The target is a bacterial protein containing a gamma-butyrobetaine hydroxylase-like N-terminal domain. The site lies along the edge of a beta sheet, and the binder is a nanobody.

Target sequence: MQQVYWPTELRLSADKRTLAVAFDDGARYSLDAEYLRVMSPSAEVKGHAPDQKKTVAGKKSVMILAVDPVGNYAVRLQFDDMHDTGLYTWDLLRDLGARRDRHWGEYLEELAAKGLSR

Starting nanobody: QVQLVESGGGPVEAGGSLRLSCAASGRTSSSYVYAWFRQAPGKEREFLSVLRVSRGRTSIADSVKGRFTMSRDPAKITVYLQMNGLKPEDTAVYYCAATPTTHNWILIMESEFDDWGQGTQVTVSS

Modelled complex:
Amino acid sequence: MQQVYWPTELRLSADKRTLAVAFDDGARYSLDAEYLRVMSPSAEVKGHAPDQKKTVAGKKSVMILAVDPVGNYAVRLQFDDMHDTGLYTWDLLRDLGARRDRHWGEYLEELAAKGLSR
Amino acid sequence: QVQLVESGGGPVEAGGSLRLSCAASGRTSSSYVYAWFRQAPGKEREFLSVLRVSRGRTSIADSVKGRFTMSRDPAKITVYLQMNGLKPEDTAVYYCAATPTTHNWILIMESEFDDWGQGTQVTVSS
């Protein structure tokens, strides 16, 4: 399978709360740290099976402390709540950017269903 | 590593223009990335623009898009920041930064830049 979109630039904002990602087709996305944190692909969040997924709440003030390249295909994000096990592939970052309203809407519905808040 | 020296700062009236220069010397290569940052009093250092030598690509922060332009003189290993339509909120120390990269993409974070100039003050009066 061929990678369709390749990044050209990743930029962490000065306040560490926004990761900007630009792709080679000209698309640009601004991904806030809370969103990236609650959508983390790590096993601690996604679990080892679909029914083990955790709803992460209370991350409204989280910051990204580090962005570590992993080969040519991903970055690992380190958050100030000590979460650093999420590997964000380019496909994942693209999906999170392009479908943000859908993902965020589903997350908010999940919070409401479980009686949790942001 | 490279040595960076900024110049071209100073006082300017609102609406005016300045061109900042960053002269680079030492070990330079086509794998180098050059960037401009600024730091206003009491604020964090802010990314403004970046240029990849190998690709000739530039990128500019949304906050200054349309007013600021980055360019390079390859003959002298000098990068420039052309600043037009200056506003009092552009008052800051402007820094040139450089780092080598091995990726087809760049990571723009203050900590990712190995080499920094001493900065040049830009002061925009109303």
């Amino acid at each position: 399978m061929q990678q369709v979109y390749w990044p050209t630039e990743l930029r962490l904002s000065a306040d560490k709360r926004t990761l900007a990602v630009a792709f080679d087709d000209g698309a640009r996305y601004s991904l806030d740290a809370e969103y990236l944190r609650v959508m983390s692909p790590s096993a601690e969040v996604k679990g080892h099976a679909p029914d083990q997924k955790k709803t992460v709440a209370g991350k409204k003030s989280v910051m990204i402390l580090a962005v570590d390249p992993v080969g040519n295909y991903a970055v690992r994000l380190q958050f100030d709540d000590m979460h650093d096990t999420g590997l964000y592939t380019w496909d994942l970052l693209r999906d999170l950017g392009a479908r943000r309203d859908r993902h965020w809407g589903e997350y908010l519905e999940e919070l409401a269903a479980k009686g949790l808040s942001r | 590593q490279v040595q960076l020296v900024e110049s071209g700062g100073g006082p300017v009236e609102a609406g005016g223009s300045l061109r900042l220069s960053c002269a680079a010397s030492g070990r330079t290569s086509s794998s180098y990335v050059y960037a401009w940052f600024r730091q206003a009093p009491g604020k964090e250092r802010e990314f403004l623009s970046v240029l990849r030598v190998s690709r000739g690509r530039t990128s500019i922060a949304d906050s200054v898009k349309g007013r600021f332009t980055m360019s390079r003189d390859p003959a002298k290993i000098t990068v420039y920041l052309q600043m037009n339509g200056l506003k009092p909120e552009d008052t800051a120390v402007y820094y040139c930064a450089a780092t080598p990269t091995t990726h087809n993409w760049i990571l723009i974070m203050e900590s990712e830049f190995d080499d920094w100039g001493q900065g040049t003050q830009v002061t925009v009066s109303s």

Both chains are numbered sequentially, without an antibody numbering scheme. The site spans target W6 to D15, with L65 to P69, V75 and W90 nearby. The nanobody's CDR3 loop pairs backbone to backbone with target T8, L10 and L12, while its framework residues E44 and F47 rest on target A14 and R11.

All structures here are computed, and every binding verdict is a prediction from a modeled interface, not a measurement. Each mutant is compared with the working design, the best nanobody so far.

Q: Nanobody S59, in CDR2, hydrogen-bonds to target E9, and L107, in CDR3, lies against target L10 and V67. What do S59N and L107I do together?

A: Predicted affinity falls, and the mutant has no reliable pose. Either replacement could spoil a close fit, one by lengthening a polar side chain, the other by moving a branch nearer the backbone.

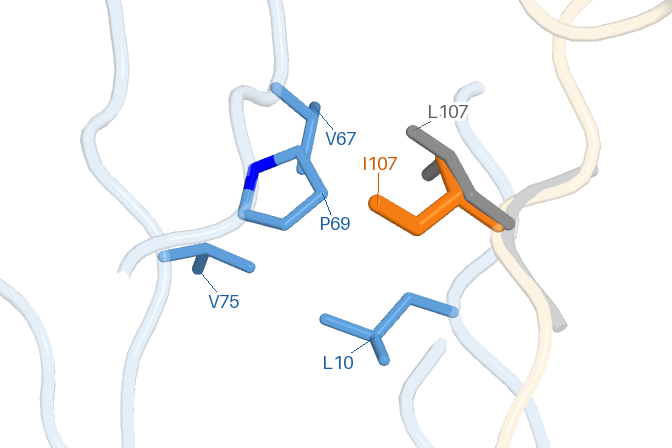
L107I near target L10, V67, P69 and V75, with the old side chain gray, the new one orange and target residues blue. These views use one predicted model apiece and draw its polar contacts as dashes; the text goes by what most predictions agree on, which may be fewer bonds.

Q: Nanobody I106 makes backbone hydrogen bonds with target T8 and L10 and touches E9. How does I106F fare?

A: Predicted affinity falls sharply, with no dependable placement on the target. A bulky ring may be hard to fit where the two backbones must come together.

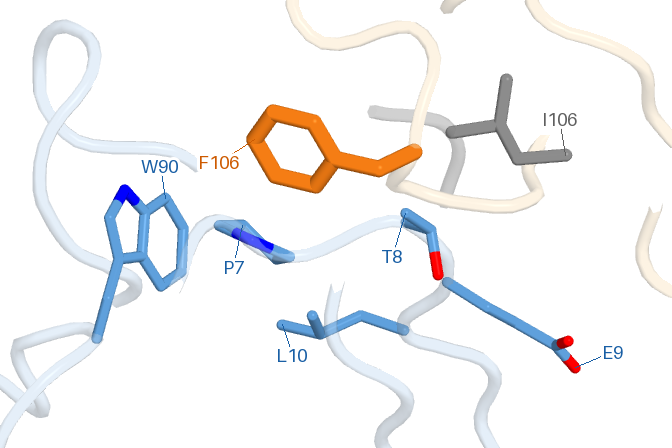
I106F beside target T8, E9, L10 and W90.

Q: E112, in CDR3, has no lasting contact with the target. What comes of E112K?

A: Predicted affinity rises. The lysine forms a salt bridge with target D68, so a likely repulsion between acids has become an attraction. E112K enters the working design.

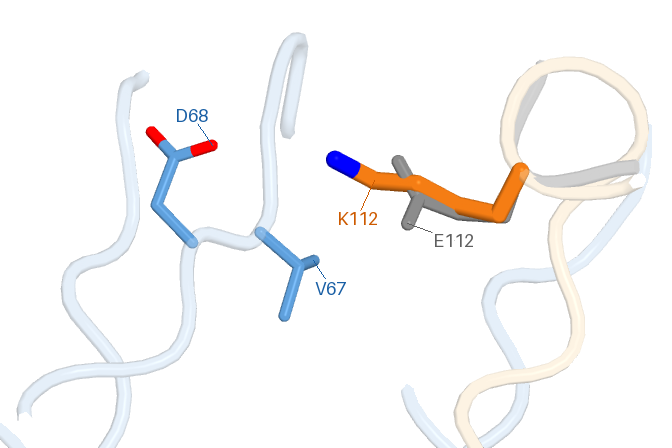
E112K with target V67 and D68.

Q: What about I106V, at the position that pairs with target T8 and L10 and leans on E9?

A: Predicted affinity holds about level. Valine keeps those contacts, and nanobody H103 gains a hydrogen bond to target N72. Like isoleucine, valine branches at the beta carbon, which probably suits an extended strand. The working design keeps isoleucine.

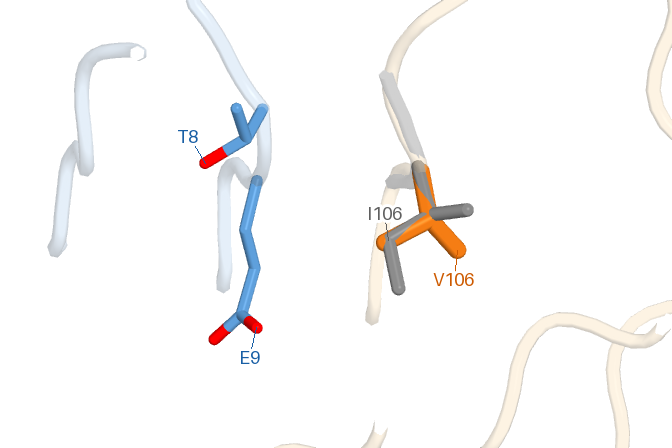
I106V next to target T8 and E9.

Q: With K112 in place, I106 still contacts target T8, E9 and L10. What does I106F do in this setting?

A: Again predicted affinity falls a long way, and the pose is uncertain. The added salt bridge apparently cannot make up for the ring.

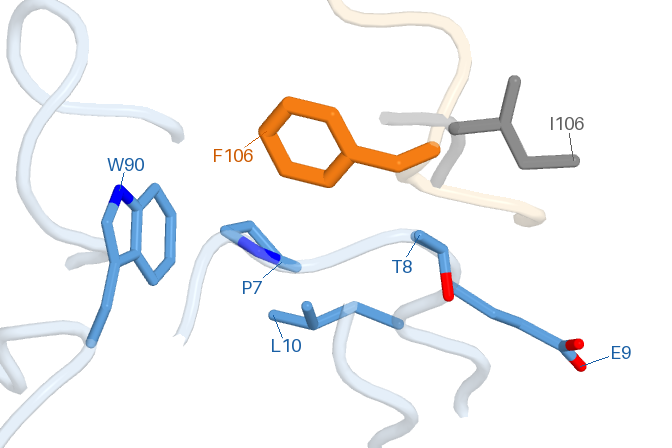
I106F among target P7, T8, E9 and L10.

Q: Nanobody I108 extends the backbone pairing of I106, bonding to target L10 and L12 while touching E9 and R11. What happens with I106H plus I108L?

A: The result is a large fall in predicted affinity, without a settled pose. Both positions lose beta branching, which may weaken the strand, though their separate effects are unknown.

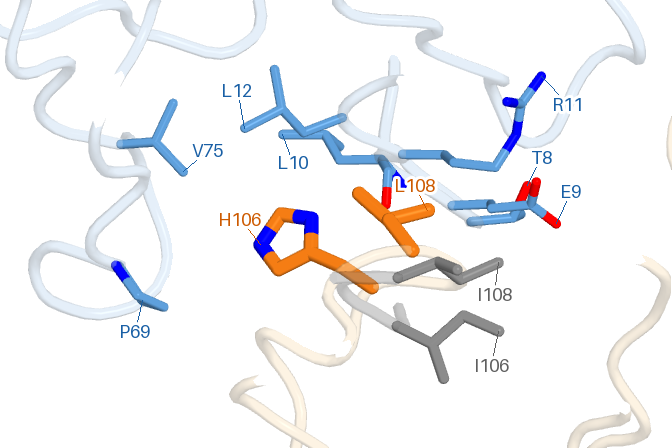
I106H and I108L overlaid on the working design's pose, along target T8 to L12.

Q: V50, in CDR2, grazes target E9, and K112 pairs with target D68. How do V50D and K112R perform?

A: Predicted affinity falls steeply, and no clear binding pose emerges. Arginine retains the positive charge, so the new acid near target E9 is the likelier cause, but neither replacement is tested alone.

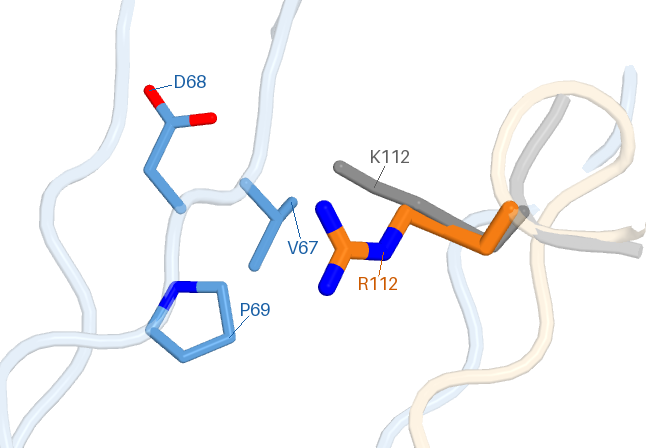
K112R near target V67, D68 and P69.

Q: I106 pairs with the target's edge strand, and L107 sits on target L10 and V67. What follows from I106K with L107F?

A: This mutant falls far behind in predicted affinity and cannot be placed reliably. An unbranched, charged residue in the strand or a ring crowding the hydrophobic patch could each be responsible.

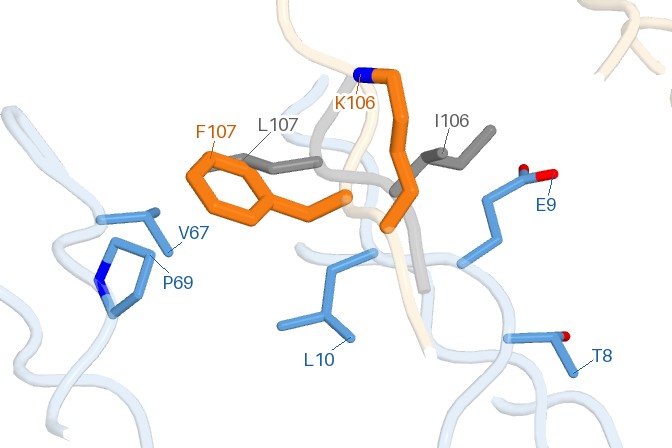
I106K and L107F overlaid on the working design's pose, near target T8, E9, L10 and V67.

Q: R52, in CDR2, brushes target T8, while W105, in CDR3, nestles among target P7, T8, L10, P69 and W90. What is the effect of R52L and W105D?

A: Predicted affinity falls heavily, leaving the pose in doubt. Putting a small, charged aspartate on a largely nonpolar surface is probably costly, although R52L may contribute.

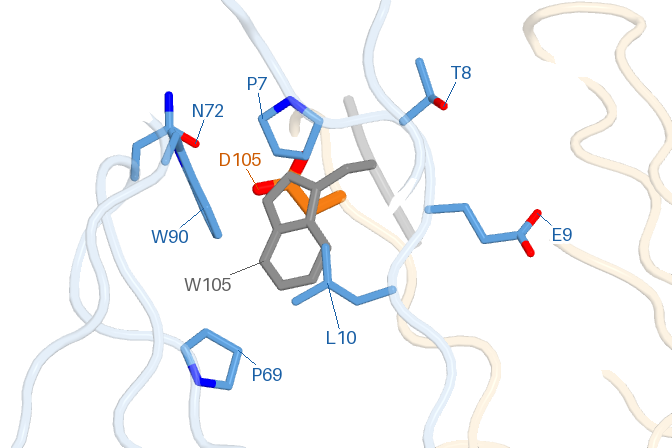
W105D overlaid on the working design's pose, among target P7, L10, P69 and W90.

Q: Nanobody L107 covers target L10 and V67. What does L107K do by itself?

A: It brings a steep fall in predicted affinity and no trustworthy pose. Lysine's charge would find little to pair with on these hydrocarbon side chains.

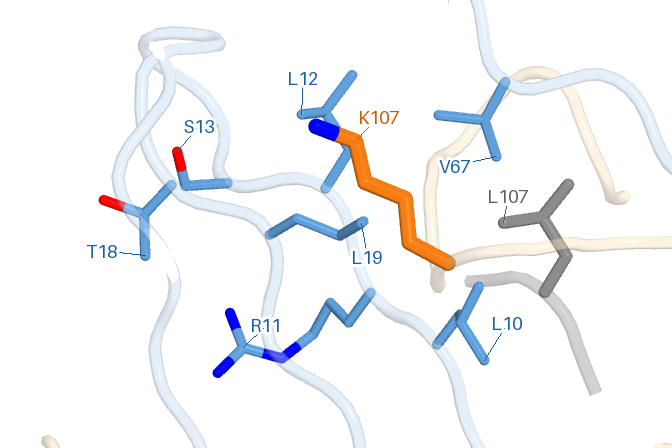
L107K overlaid on the working design's pose, near target L10, L12 and V67.

Q: How does W105Y change things, given the tryptophan's contacts with target P7, T8, L10, P69 and W90?

A: Predicted affinity rises, and W105Y is carried forward. Tyrosine keeps all of those contacts except P69, which nanobody H103 and L107 now pick up. K112 adds a hydrogen bond to the backbone of target V67, while I106 loses touch with target E9. The smaller ring may let the loop settle more closely.

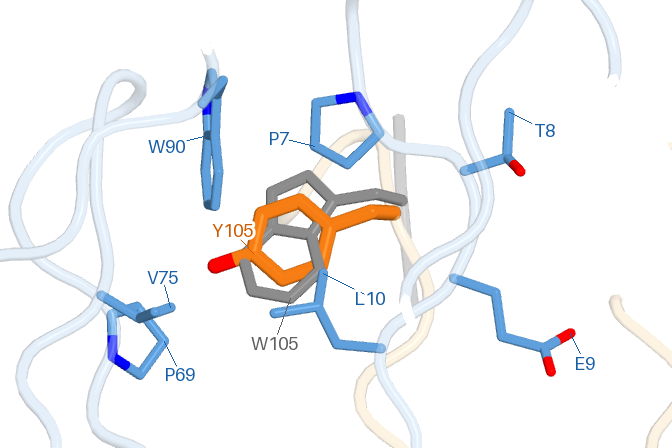
W105Y among target P7, T8, L10, P69 and W90.

Q: Nanobody S59 hydrogen-bonds to target E9, and H103, in CDR3, rests on target P69. Where do S59W and H103Y lead?

A: Predicted affinity falls by a wide margin, and the pose is unresolved. Tryptophan removes the serine hydroxyl and adds considerable bulk, a plausible cause, but the tyrosine cannot be ruled out.

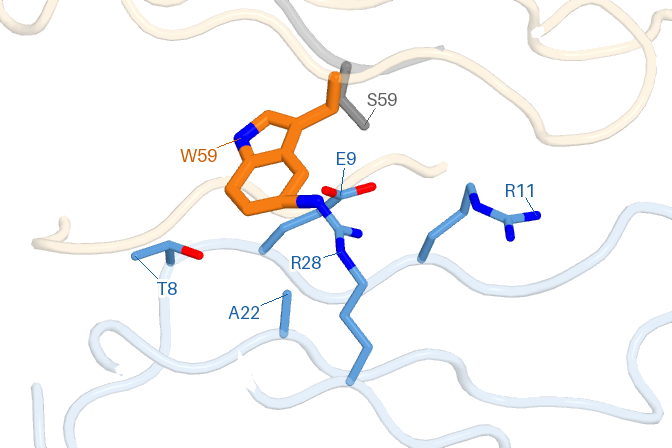
S59W near target E9, R11 and R28.

Q: V50 lightly touches target E9, the hydrogen-bond partner of S59. What if V50R accompanies S59W?

A: A sharp fall in predicted affinity follows, with no convincing pose. Arginine might complement E9, but two large side chains may overfill this spot. Both S59W mutants fare badly, which casts suspicion on tryptophan without isolating it.

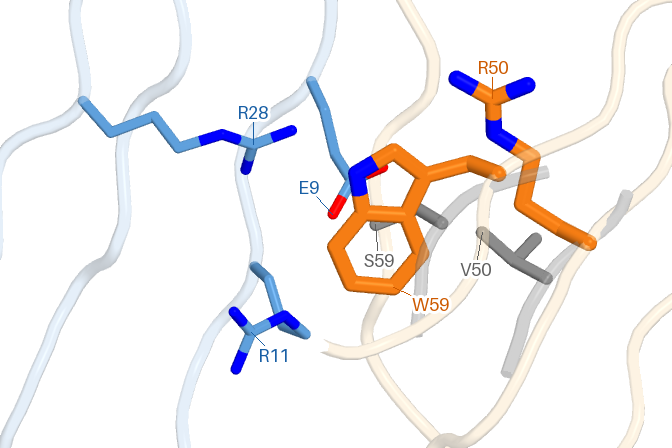
V50R and S59W facing target E9, R11 and R28.

Q: M109, in CDR3, lies against target L12 and V67. What does M109Y bring?

A: Predicted affinity falls a great deal. Tyrosine keeps both contacts and hydrogen-bonds to the backbone of target V67, while nanobody K112 loses its own bond there. That exchange hardly explains so large a loss, though the rigid ring may fit less well than flexible methionine.

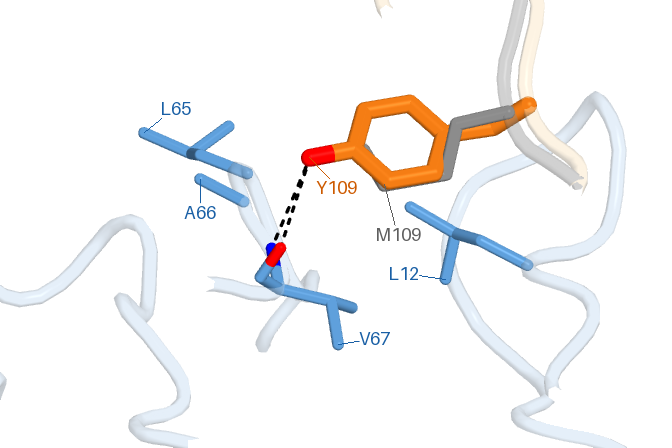
M109Y beside target L12, L65, A66 and V67.

Q: H103 leans on target P69, and its CDR3 neighbor N104 only skims target P7. How do H103R and N104R fare?

A: Predicted affinity rises, and both join the working design. R103 stays on target P69, and R104 reaches target W6. Arginine can lie well against an aromatic ring, which may help, but the gain belongs to the pair.

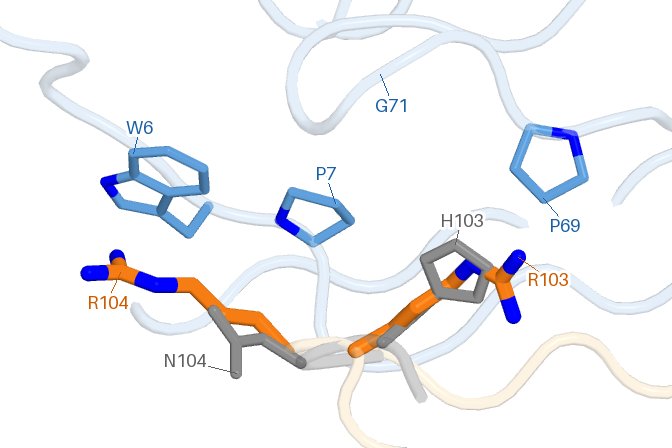
H103R and N104R with target W6, P7 and P69.

Q: I106 bonds to the backbone of target T8 and L10, and L107 now touches target L10, V67 and P69. What results from I106L with L107W?

A: Predicted affinity falls far, and the mutant lacks a firm pose. Both residues remain hydrophobic, so shape is the likely issue, whether lost beta branching, an oversized ring or both.

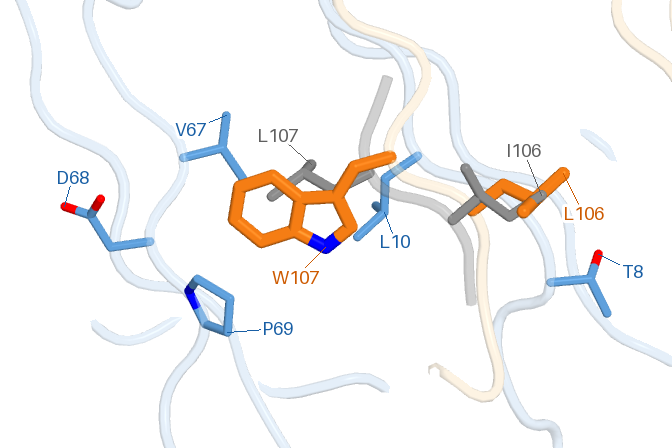
I106L and L107W near target T8, L10, V67 and P69.

Q: G56, in CDR2, makes no consistent target contact. What does G56N do?

A: Predicted affinity is essentially unchanged, probably because asparagine finds no steady partner either. Nanobody L107 loses its contact with target V67 at no evident cost. The working design keeps glycine.

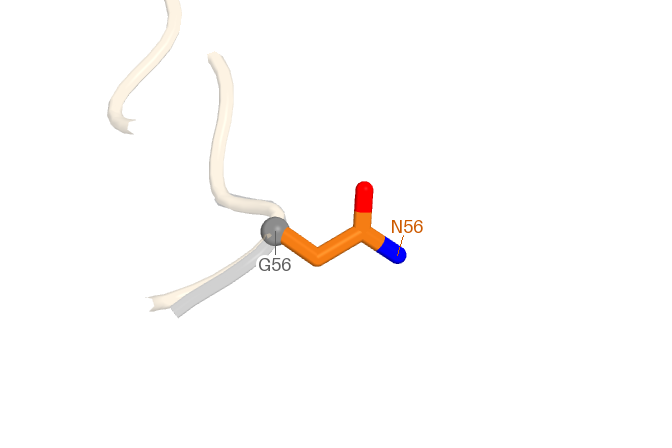
G56N, with no target residue close enough to be drawn.

The best design overall carries H103R, N104R, W105Y and E112K. Its predicted affinity is far above the starting nanobody's, and its interface is modeled with confidence.

Final nanobody: QVQLVESGGGPVEAGGSLRLSCAASGRTSSSYVYAWFRQAPGKEREFLSVLRVSRGRTSIADSVKGRFTMSRDPAKITVYLQMNGLKPEDTAVYYCAATPTTRRYILIMESKFDDWGQGTQVTVSS

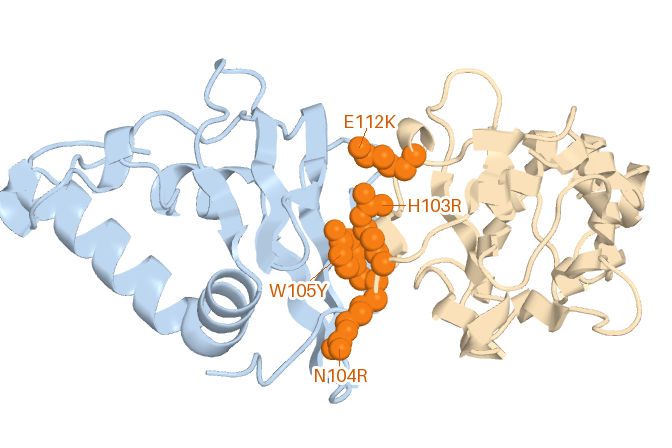
The final complex, with the target pale blue, the nanobody pale orange and side chains that differ from the start as orange spheres.

The predictions favor a binder whose CDR3 pairs with the backbone of target T8, L10 and L12. They support isoleucine or valine at binder position 106, and isoleucine at 108, though that position is never varied alone. Around this strand, they favor tyrosine at 105 against target P7, L10 and W90, with leucine at 107 and methionine at 109 covering the hydrophobic patch around target V67.

At the edges, they favor lysine at 112 opposite target D68, arginines together at 103 and 104 over target P69 and W6, and, more tentatively, the small serine at 59 beside target E9. The clearest things to avoid are phenylalanine at 106, lysine at 107 and tyrosine at 109. The paired replacements also caution against acids at 50 or 105 and large rings at 59 or 107.